# Design review: an antibody Fv against a helix-turn-helix protein

The target is a helix-turn-helix protein, or one domain of it, from the Terrabacteria group. Its site combines an N-terminal helix and the following loop with nearby surfaces and the C-terminal tail.

Target sequence: MIKSEPRLWLIEKRGANNQQEVASKAGIDRSFYSQIENGSRNPSVNTAKKIAKALNFEWTLFFNQYGGDRQQ

Starting Fv: VH: EVQLVQSGAEVKKPGESLKISCKGSGYTNTSGLIGWVRQMPGKGLEWMGIIAIDYGIERYSPSFQGQVTISADKSITTAYLQWSSLKASDTAMYYCARIYGRINLDYWGQGTLVTVSS VL: DIVMTQTPLSSPVTLGQPASISCRSSQSLLTGFGNTQLSWLQQRPGQPPRLLIYDASKRASGVPDRFSGSGAGTDFTLKISRVEAEDVGVYYCMQTLPLLRTFGGGTKVEIK

Predicted complex (target, then binder):
Amino acid sequence: MIKSEPRLWLIEKRGANNQQEVASKAGIDRSFYSQIENGSRNPSVNTAKKIAKALNFEWTLFFNQYGGDRQQ
Amino acid sequence: EVQLVQSGAEVKKPGESLKISCKGSGYTNTSGLIGWVRQMPGKGLEWMGIIAIDYGIERYSPSFQGQVTISADKSITTAYLQWSSLKASDTAMYYCARIYGRINLDYWGQGTLVTVSS
Amino acid sequence: DIVMTQTPLSSPVTLGQPASISCRSSQSLLTGFGNTQLSWLQQRPGQPPRLLIYDASKRASGVPDRFSGSGAGTDFTLKISRVEAEDVGVYYCMQTLPLLRTFGGGTKVEIK
Repeated sequence: MIKSEPRLWLIEKRGANNQQEVASKAGIDRSFYSQIENGSRNPSVNTAKKIAKALNFEWTLFFNQYGGDRQQ
Repeated sequence: EVQLVQSGAEVKKPGESLKISCKGSGYTNTSGLIGWVRQMPGKGLEWMGIIAIDYGIERYSPSFQGQVTISADKSITTAYLQWSSLKASDTAMYYCARIYGRINLDYWGQGTLVTVSS
Repeated sequence: DIVMTQTPLSSPVTLGQPASISCRSSQSLLTGFGNTQLSWLQQRPGQPPRLLIYDASKRASGVPDRFSGSGAGTDFTLKISRVEAEDVGVYYCMQTLPLLRTFGGGTKVEIK
């Protein structure tokens, strides 16, 4: 269940915004965003797209080796 | 305003341990990553690794994995770079820098000169 | 591992004349949102590095407009339209893709 580390690249993308601001822009609960950021939950493609739009990055970063979980 | 203040210069002998610090202040939000950069005498910049102070989670560049330890104390907004056994080849200037949003690396510490000689 | 290659290694310039520094990445730095994860740093003698340009072409706060960045994909250029004495130093390009940065080898700008 909780095997992933916090998504450091996502913390970087969040920048000056707090988690509530990002969650509001993405249209998801703050607690859900927090779980995605700390690695305890994985986003669906739809959720990844919403977060990526809110923070202006490519949603595929959640799923590729350069911006995804645990860089190789 | 954001400031990164590093600990003072160090003169050490091979085999000694060392822990240098990078203290942040002036943050209006609680998040961010601190990166460590090495500059050997007369050489360019090398990325060593990063840490998220709030989570205490770090990531190393491959060439530095196992060579140094990056850590943090979030209660005082401080990142650390640490050697268990210094080598003469560790002689360098060490910088910390804040990674923050898309702009990132917008604030740099003043540097910590580490000299390791017999 | 994204390799950044800078040329020239040294750029002696007459005061008031332009300087041009090139940087090439081994992989595209262009994102799907059309921004480019490339920064330029300036390191004056005896000082820490300073951010000049981010997103390939955007000047950081307080950076004079004689500094400009251009390029996309893999080939990038930093230009100084009229070199001043305070521009002496070493300039580095840096890729800013998450999480592990890599730097170019640096270009020393000096007054001849």

All structures and binding effects here, however plausible, are computed predictions rather than measurements. Binder residues are marked HC (heavy chain) or LC (light chain), and unmarked residues belong to the target. Numbering is sequential along each chain and follows no antibody scheme.

At the start, target Glu12 forms a salt bridge with LC Arg101, makes a backbone hydrogen bond with HC Gly101, and lies against HC Leu33 and HC Ile99. CDR-H2 covers the area around Pro6, CDR-L1 meets Asn56 to Glu58, and CDR-L3 reaches the tail. Each trial modifies the template, meaning the best design so far, and is compared with it.

## 1. HC p.Ile57Ser

With HC p.Ile57Ser, the modelled interface improves greatly, and the variant becomes the template. In CDR-H2, isoleucine touches Glu5, Pro6 and Leu8, whereas serine keeps only Pro6. HC Asn29 also stops resting against Ala16. A small polar residue may fit more easily at the start of the target helix, but the lost contacts do not explain so large a gain.

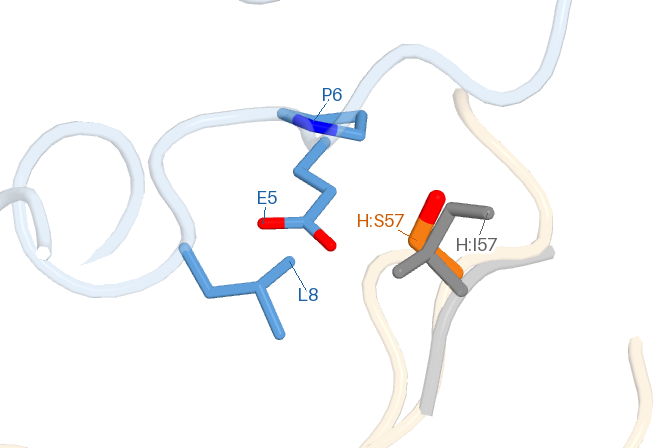
HC p.Ile57Ser, with the old side chain gray, the new one orange, and target Glu5, Pro6 and Leu8 blue. Each close-up shows one of several predicted models, with close polar atoms joined by dashes; the discussion ignores those that don't recur across predictions.

## 2. LC p.Phe33Val

LC p.Phe33Val ranks higher and is carried forward. Both side chains lie against Asn56 and Phe57 from CDR-L1, while elsewhere HC Leu33 loses contact with Glu12. This target loop apparently needs no aromatic partner and may accommodate a compact hydrophobic group more easily.

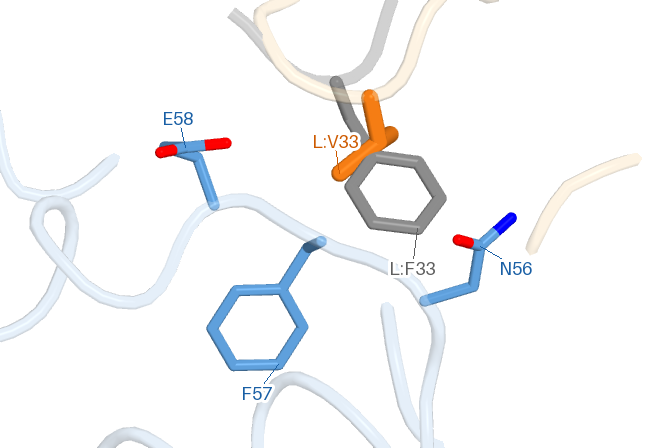
LC p.Phe33Val beside target Asn56, Phe57 and Glu58.

## 3. LC p.Leu97Ile

LC p.Leu97Ile leaves the ranking about level, so the template stays. Leucine at this CDR-L3 position has no consistent target contact, and isoleucine reaches Arg70. Touching a potentially mobile tail may be worth little by itself.

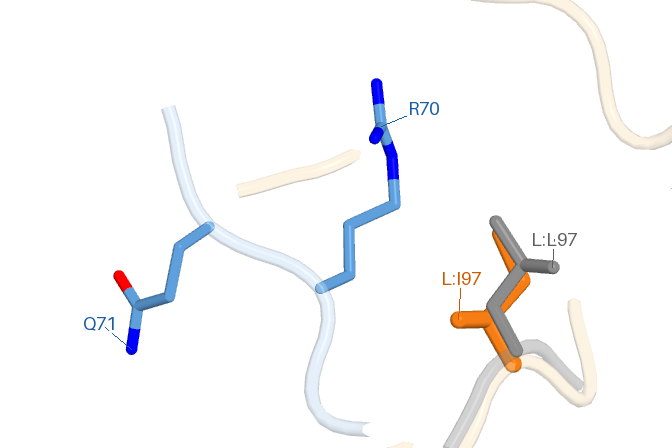
LC p.Leu97Ile with target Arg70 and Gln71.

## 4. HC p.Ile99Glu

Under HC p.Ile99Glu, the modelled interface deteriorates, and the substitution is dropped. The CDR-H3 isoleucine resting against Glu12 gives way to a carboxylate near Glu12's own, making charge repulsion the likely cause. A new hydrogen bond from HC Ser31 to Arg14 does not compensate, nor do added Glu12 contacts from HC Leu33 and LC Leu99.

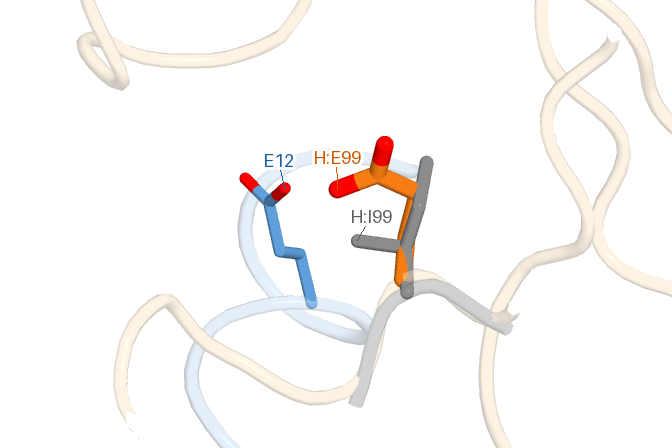
HC p.Ile99Glu next to target Glu12.

## 5. HC p.Ser31Ile

HC p.Ser31Ile ranks about the same and is not retained. The CDR-H1 serine only grazes Arg14, and isoleucine finds no lasting partner, so its extra hydrophobic surface seems to go unused.

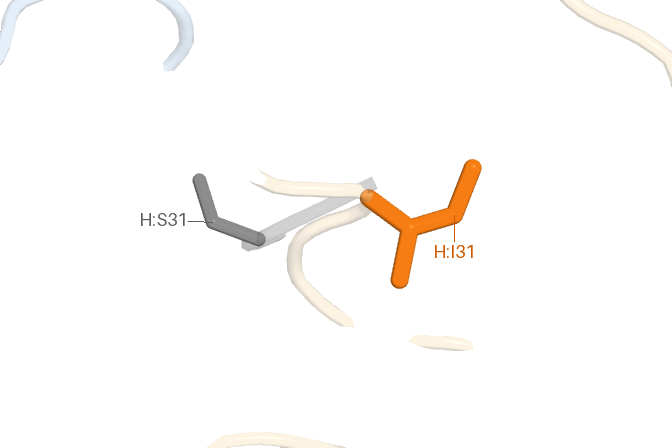
HC p.Ser31Ile, with the old binder laid onto the new pose and no target residue near enough to draw.

## 6. HC p.Tyr55Ser

The HC p.Tyr55Ser variant ranks lower, so tyrosine stays. This CDR-H2 side chain spans Pro6, Ile11 and Asn38 and hydrogen-bonds to Glu37, whereas serine scarcely reaches Pro6. The penalty probably reflects losing both a broad ring surface and a polar link, though their shares cannot be separated.

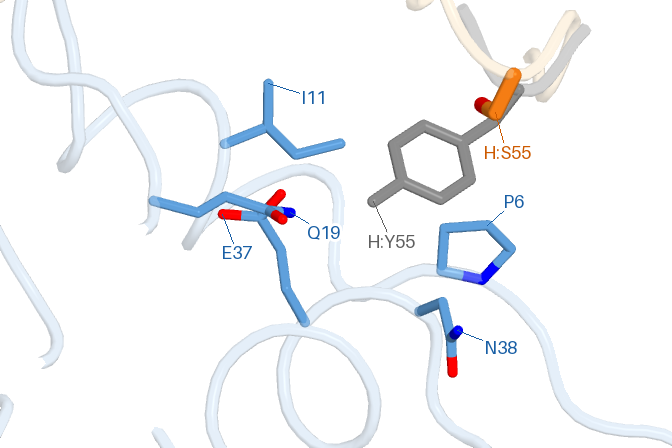
HC p.Tyr55Ser among target Pro6, Ile11, Gln19, Glu37 and Asn38.

## 7. LC p.Val33Gln/p.Arg101Tyr

With LC p.Val33Gln/p.Arg101Tyr, the modelled interface deteriorates sharply, and neither substitution is kept. Glutamine preserves valine's contacts with Asn56 and Phe57, adds Glu58, and hydrogen-bonds to the Phe57 backbone. Tyrosine replaces the CDR-L3 salt bridge to Glu12 with a hydrogen bond. Elsewhere, HC Tyr55 bonds to Gln19, HC Leu33 meets Glu12 and LC Leu100 meets Gln71.

Leaving Glu12 without its countercharge plausibly outweighs these additions, but the paired change does not isolate the cause.

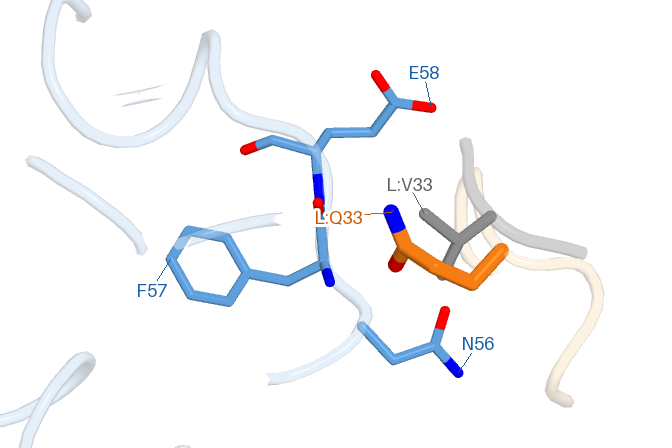
LC p.Val33Gln with target Asn56, Phe57 and Glu58.

## 8. HC p.Tyr100His/LC p.Gly32Glu

HC p.Tyr100His/LC p.Gly32Glu makes little difference to the ranking, and the template stands. In CDR-H3, histidine keeps tyrosine's contact with Gly15 but loses Ala16. In CDR-L1, glutamate lies against Glu58, which glycine only brushes, although this pairs two acidic residues. The effects may each be small or may cancel.

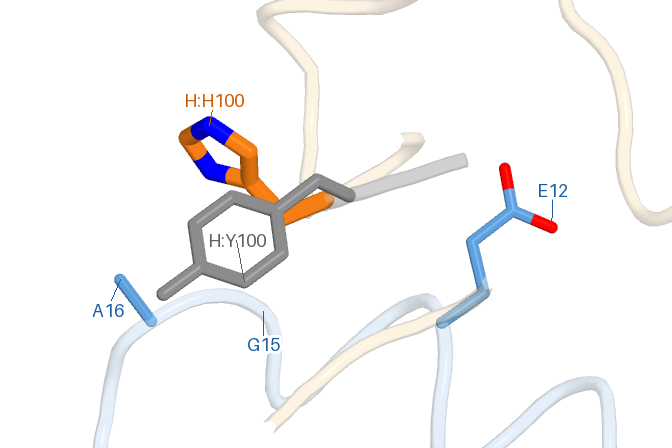
HC p.Tyr100His near target Glu12, Gly15 and Ala16.

## 9. HC p.Leu33Tyr

HC p.Leu33Tyr ranks far lower and is discarded. In the template, this CDR-H1 leucine sits against Ile11. The variant cannot be placed reliably on the target, so its contacts are unknown. A larger, rigid ring may crowd the target helix, but that remains an inference.

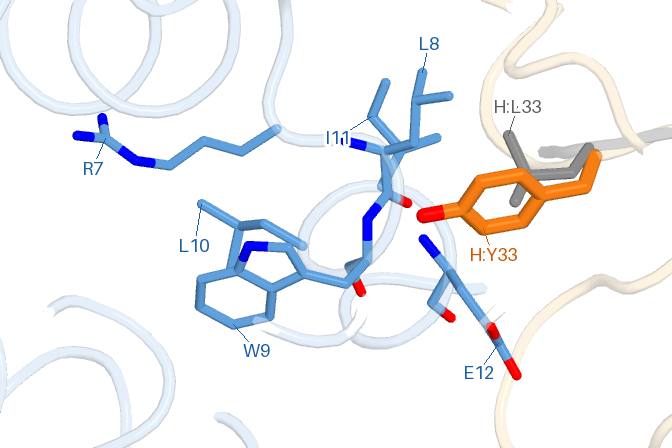
HC p.Leu33Tyr laid onto the earlier design's pose, with target Arg7 through Glu12.

## 10. LC p.Arg101Lys

After LC p.Arg101Lys, the ranking holds roughly steady, and the template keeps arginine. Lysine preserves the salt bridge to Glu12, which also gains a contact with HC Leu33 and a hydrogen bond from the LC Leu99 backbone. Together with trial 7, this suggests that positive charge matters more here than arginine's particular shape.

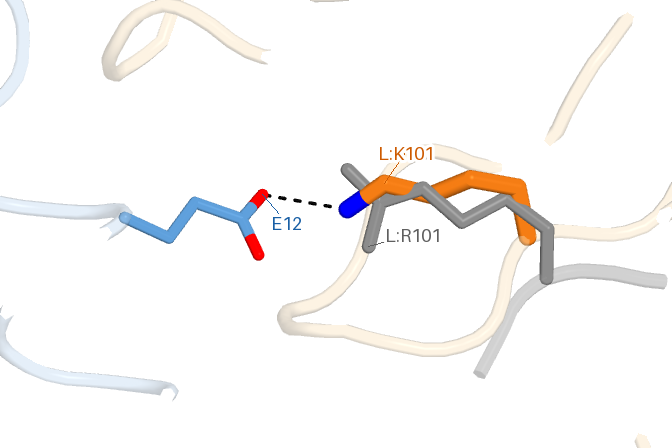
LC p.Arg101Lys beside target Glu12.

## 11. LC p.Gln95Leu/p.Leu99Ile

The pair LC p.Gln95Leu/p.Leu99Ile ranks lower and is set aside. Neither residue at LC position 95 contacts the target consistently. At LC position 99, isoleucine keeps Leu8 and Trp9, loses Asp69, and gains a hydrogen bond from its backbone to Glu12. HC Leu33 also meets Glu12, while LC Val33 loses Phe57.

Branching nearer the backbone could reshape CDR-L3, as could removing the polar glutamine, so either substitution may be responsible.

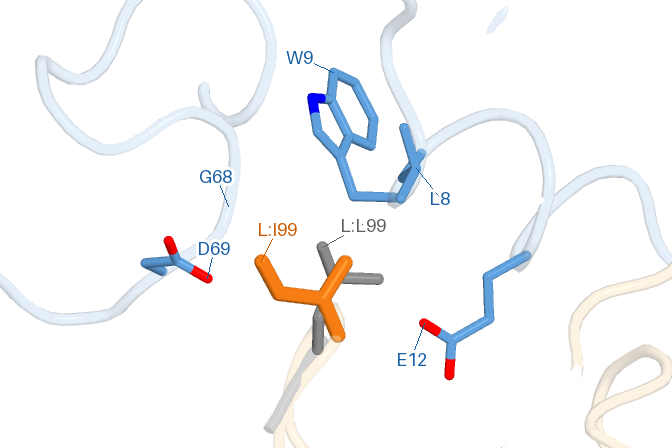
LC p.Leu99Ile with target Leu8, Trp9, Glu12, Gly68 and Asp69.

## 12. HC p.Tyr100Val/LC p.Pro98Gln

With HC p.Tyr100Val/LC p.Pro98Gln, the modelled interface improves, and both substitutions enter the template. Valine covers Gly15 and Ala16 as tyrosine does. Glutamine trades proline's contact with Glu12 for the tail, lying along Arg70 and hydrogen-bonding to the Gln71 backbone.

Elsewhere, HC Asn29 gains a hydrogen bond to the Asn17 backbone and HC Ser31 one to Arg14. LC Leu97 meets Gln71, while LC Leu99 loses Trp9. The added polar links may explain the gain, but neither substitution can be credited alone.

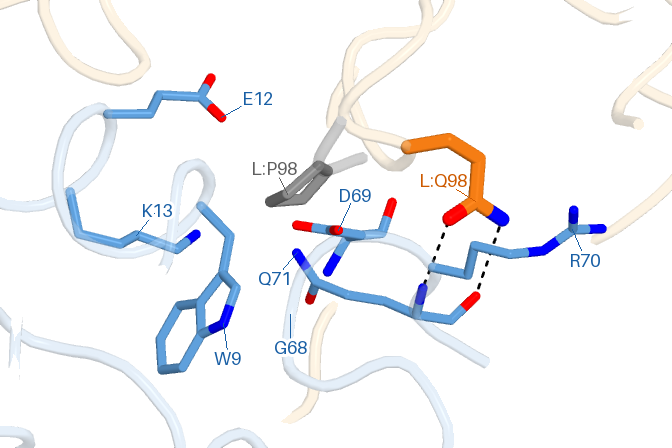
LC p.Pro98Gln with target Trp9, Glu12, Lys13 and Gly68 through Gln71.

## 13. LC p.Gln37Leu

LC p.Gln37Leu ranks about level with the template and is not adopted. Neither side chain at this CDR-L1 position engages the target steadily, which may be why the change in polarity matters so little.

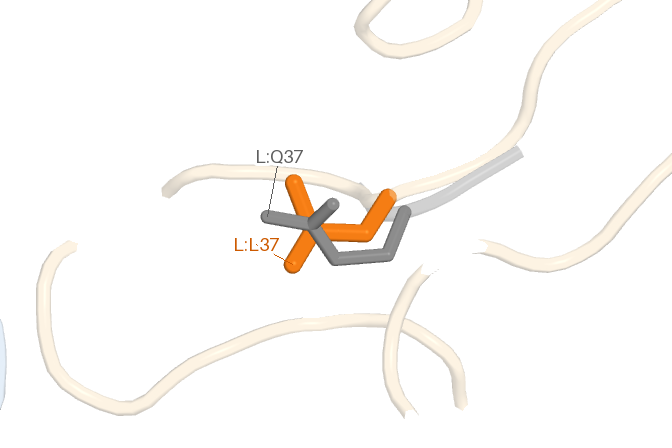
LC p.Gln37Leu, with no target residue close enough to show.

## 14. HC p.Ser31Gln

HC p.Ser31Gln brings no clear change in rank, so serine remains. Glutamine exchanges the hydrogen bond to Arg14 for contact with Ala16 and a bond to the Asn17 backbone. Meanwhile, HC Asn29 loses its bonds to the backbones of Ala16 and Asn17. CDR-H1 seems to redistribute its interactions without net benefit.

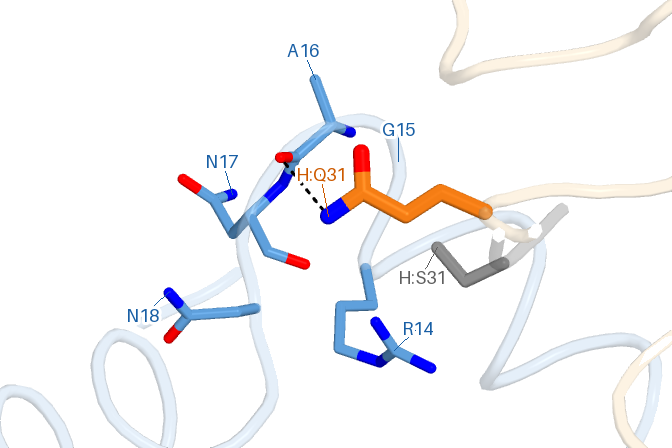
HC p.Ser31Gln alongside target Arg14 through Asn18.

## 15. HC p.Ile99Val

With HC p.Ile99Val, the ranking is essentially unchanged, and the template keeps isoleucine. Valine still rests against Glu12. HC Asn104 gains a hydrogen bond to Glu12, and HC Asn29 loses one to the Asn17 backbone. Set beside trial 4, this suggests that the position tolerates a slightly smaller nonpolar group more readily than a negative charge.

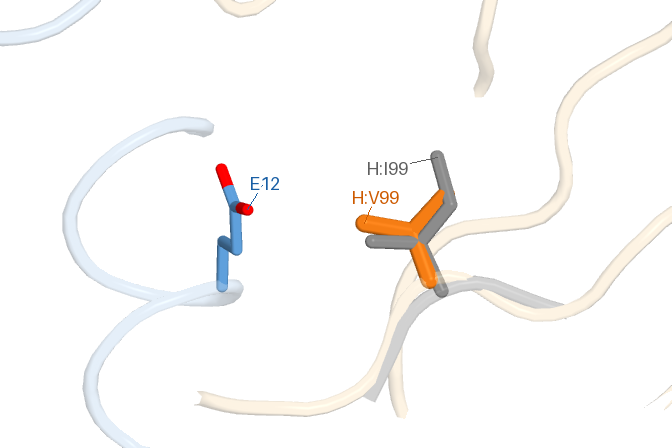
HC p.Ile99Val next to target Glu12.

## The resulting design

The best design overall comes from trial 12 and ranks far higher than the start, with a confidently predicted interface. It carries HC p.Ile57Ser/p.Tyr100Val and LC p.Phe33Val/p.Pro98Gln.

Final Fv: VH: EVQLVQSGAEVKKPGESLKISCKGSGYTNTSGLIGWVRQMPGKGLEWMGIIAIDYGSERYSPSFQGQVTISADKSITTAYLQWSSLKASDTAMYYCARIVGRINLDYWGQGTLVTVSS VL: DIVMTQTPLSSPVTLGQPASISCRSSQSLLTGVGNTQLSWLQQRPGQPPRLLIYDASKRASGVPDRFSGSGAGTDFTLKISRVEAEDVGVYYCMQTLQLLRTFGGGTKVEIK

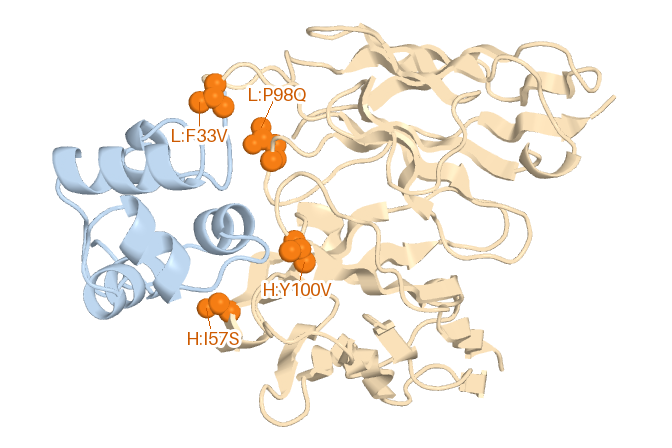
The whole final complex, with the target pale blue, the binder pale orange and side chains that differ from the start as orange spheres.

## What this target wants from a binder

Around Glu12, the predictions favor arginine or lysine at LC 101 and isoleucine or valine at HC 99, alongside the backbone bond from HC Gly101. Near Pro6, they favor tyrosine at HC 55, with its broad ring and bond to Glu37, beside a small serine at HC 57. Modest hydrophobic groups suit two other patches: leucine at HC 33 against Ile11, and valine at LC 33 against Asn56 to Glu58.

Valine at HC 100 over Gly15 and Ala16, and glutamine at LC 98 on the tail, are supported only as a pair. LC Leu99 and HC Arg59 both link Leu8 with Asp69 in the final model. The substitutions tried at HC 31, LC 37 and LC 97 make little difference.

The predictions disfavor an acid at HC 99, tyrosine's bulk at HC 33 and shrinking HC Tyr55 to serine. On the weaker evidence of paired changes, they also discourage removing the charge at LC 101 or replacing LC Gln95 and LC Leu99 together. Suitable size and charge appear to guide predicted binding better than added contacts alone.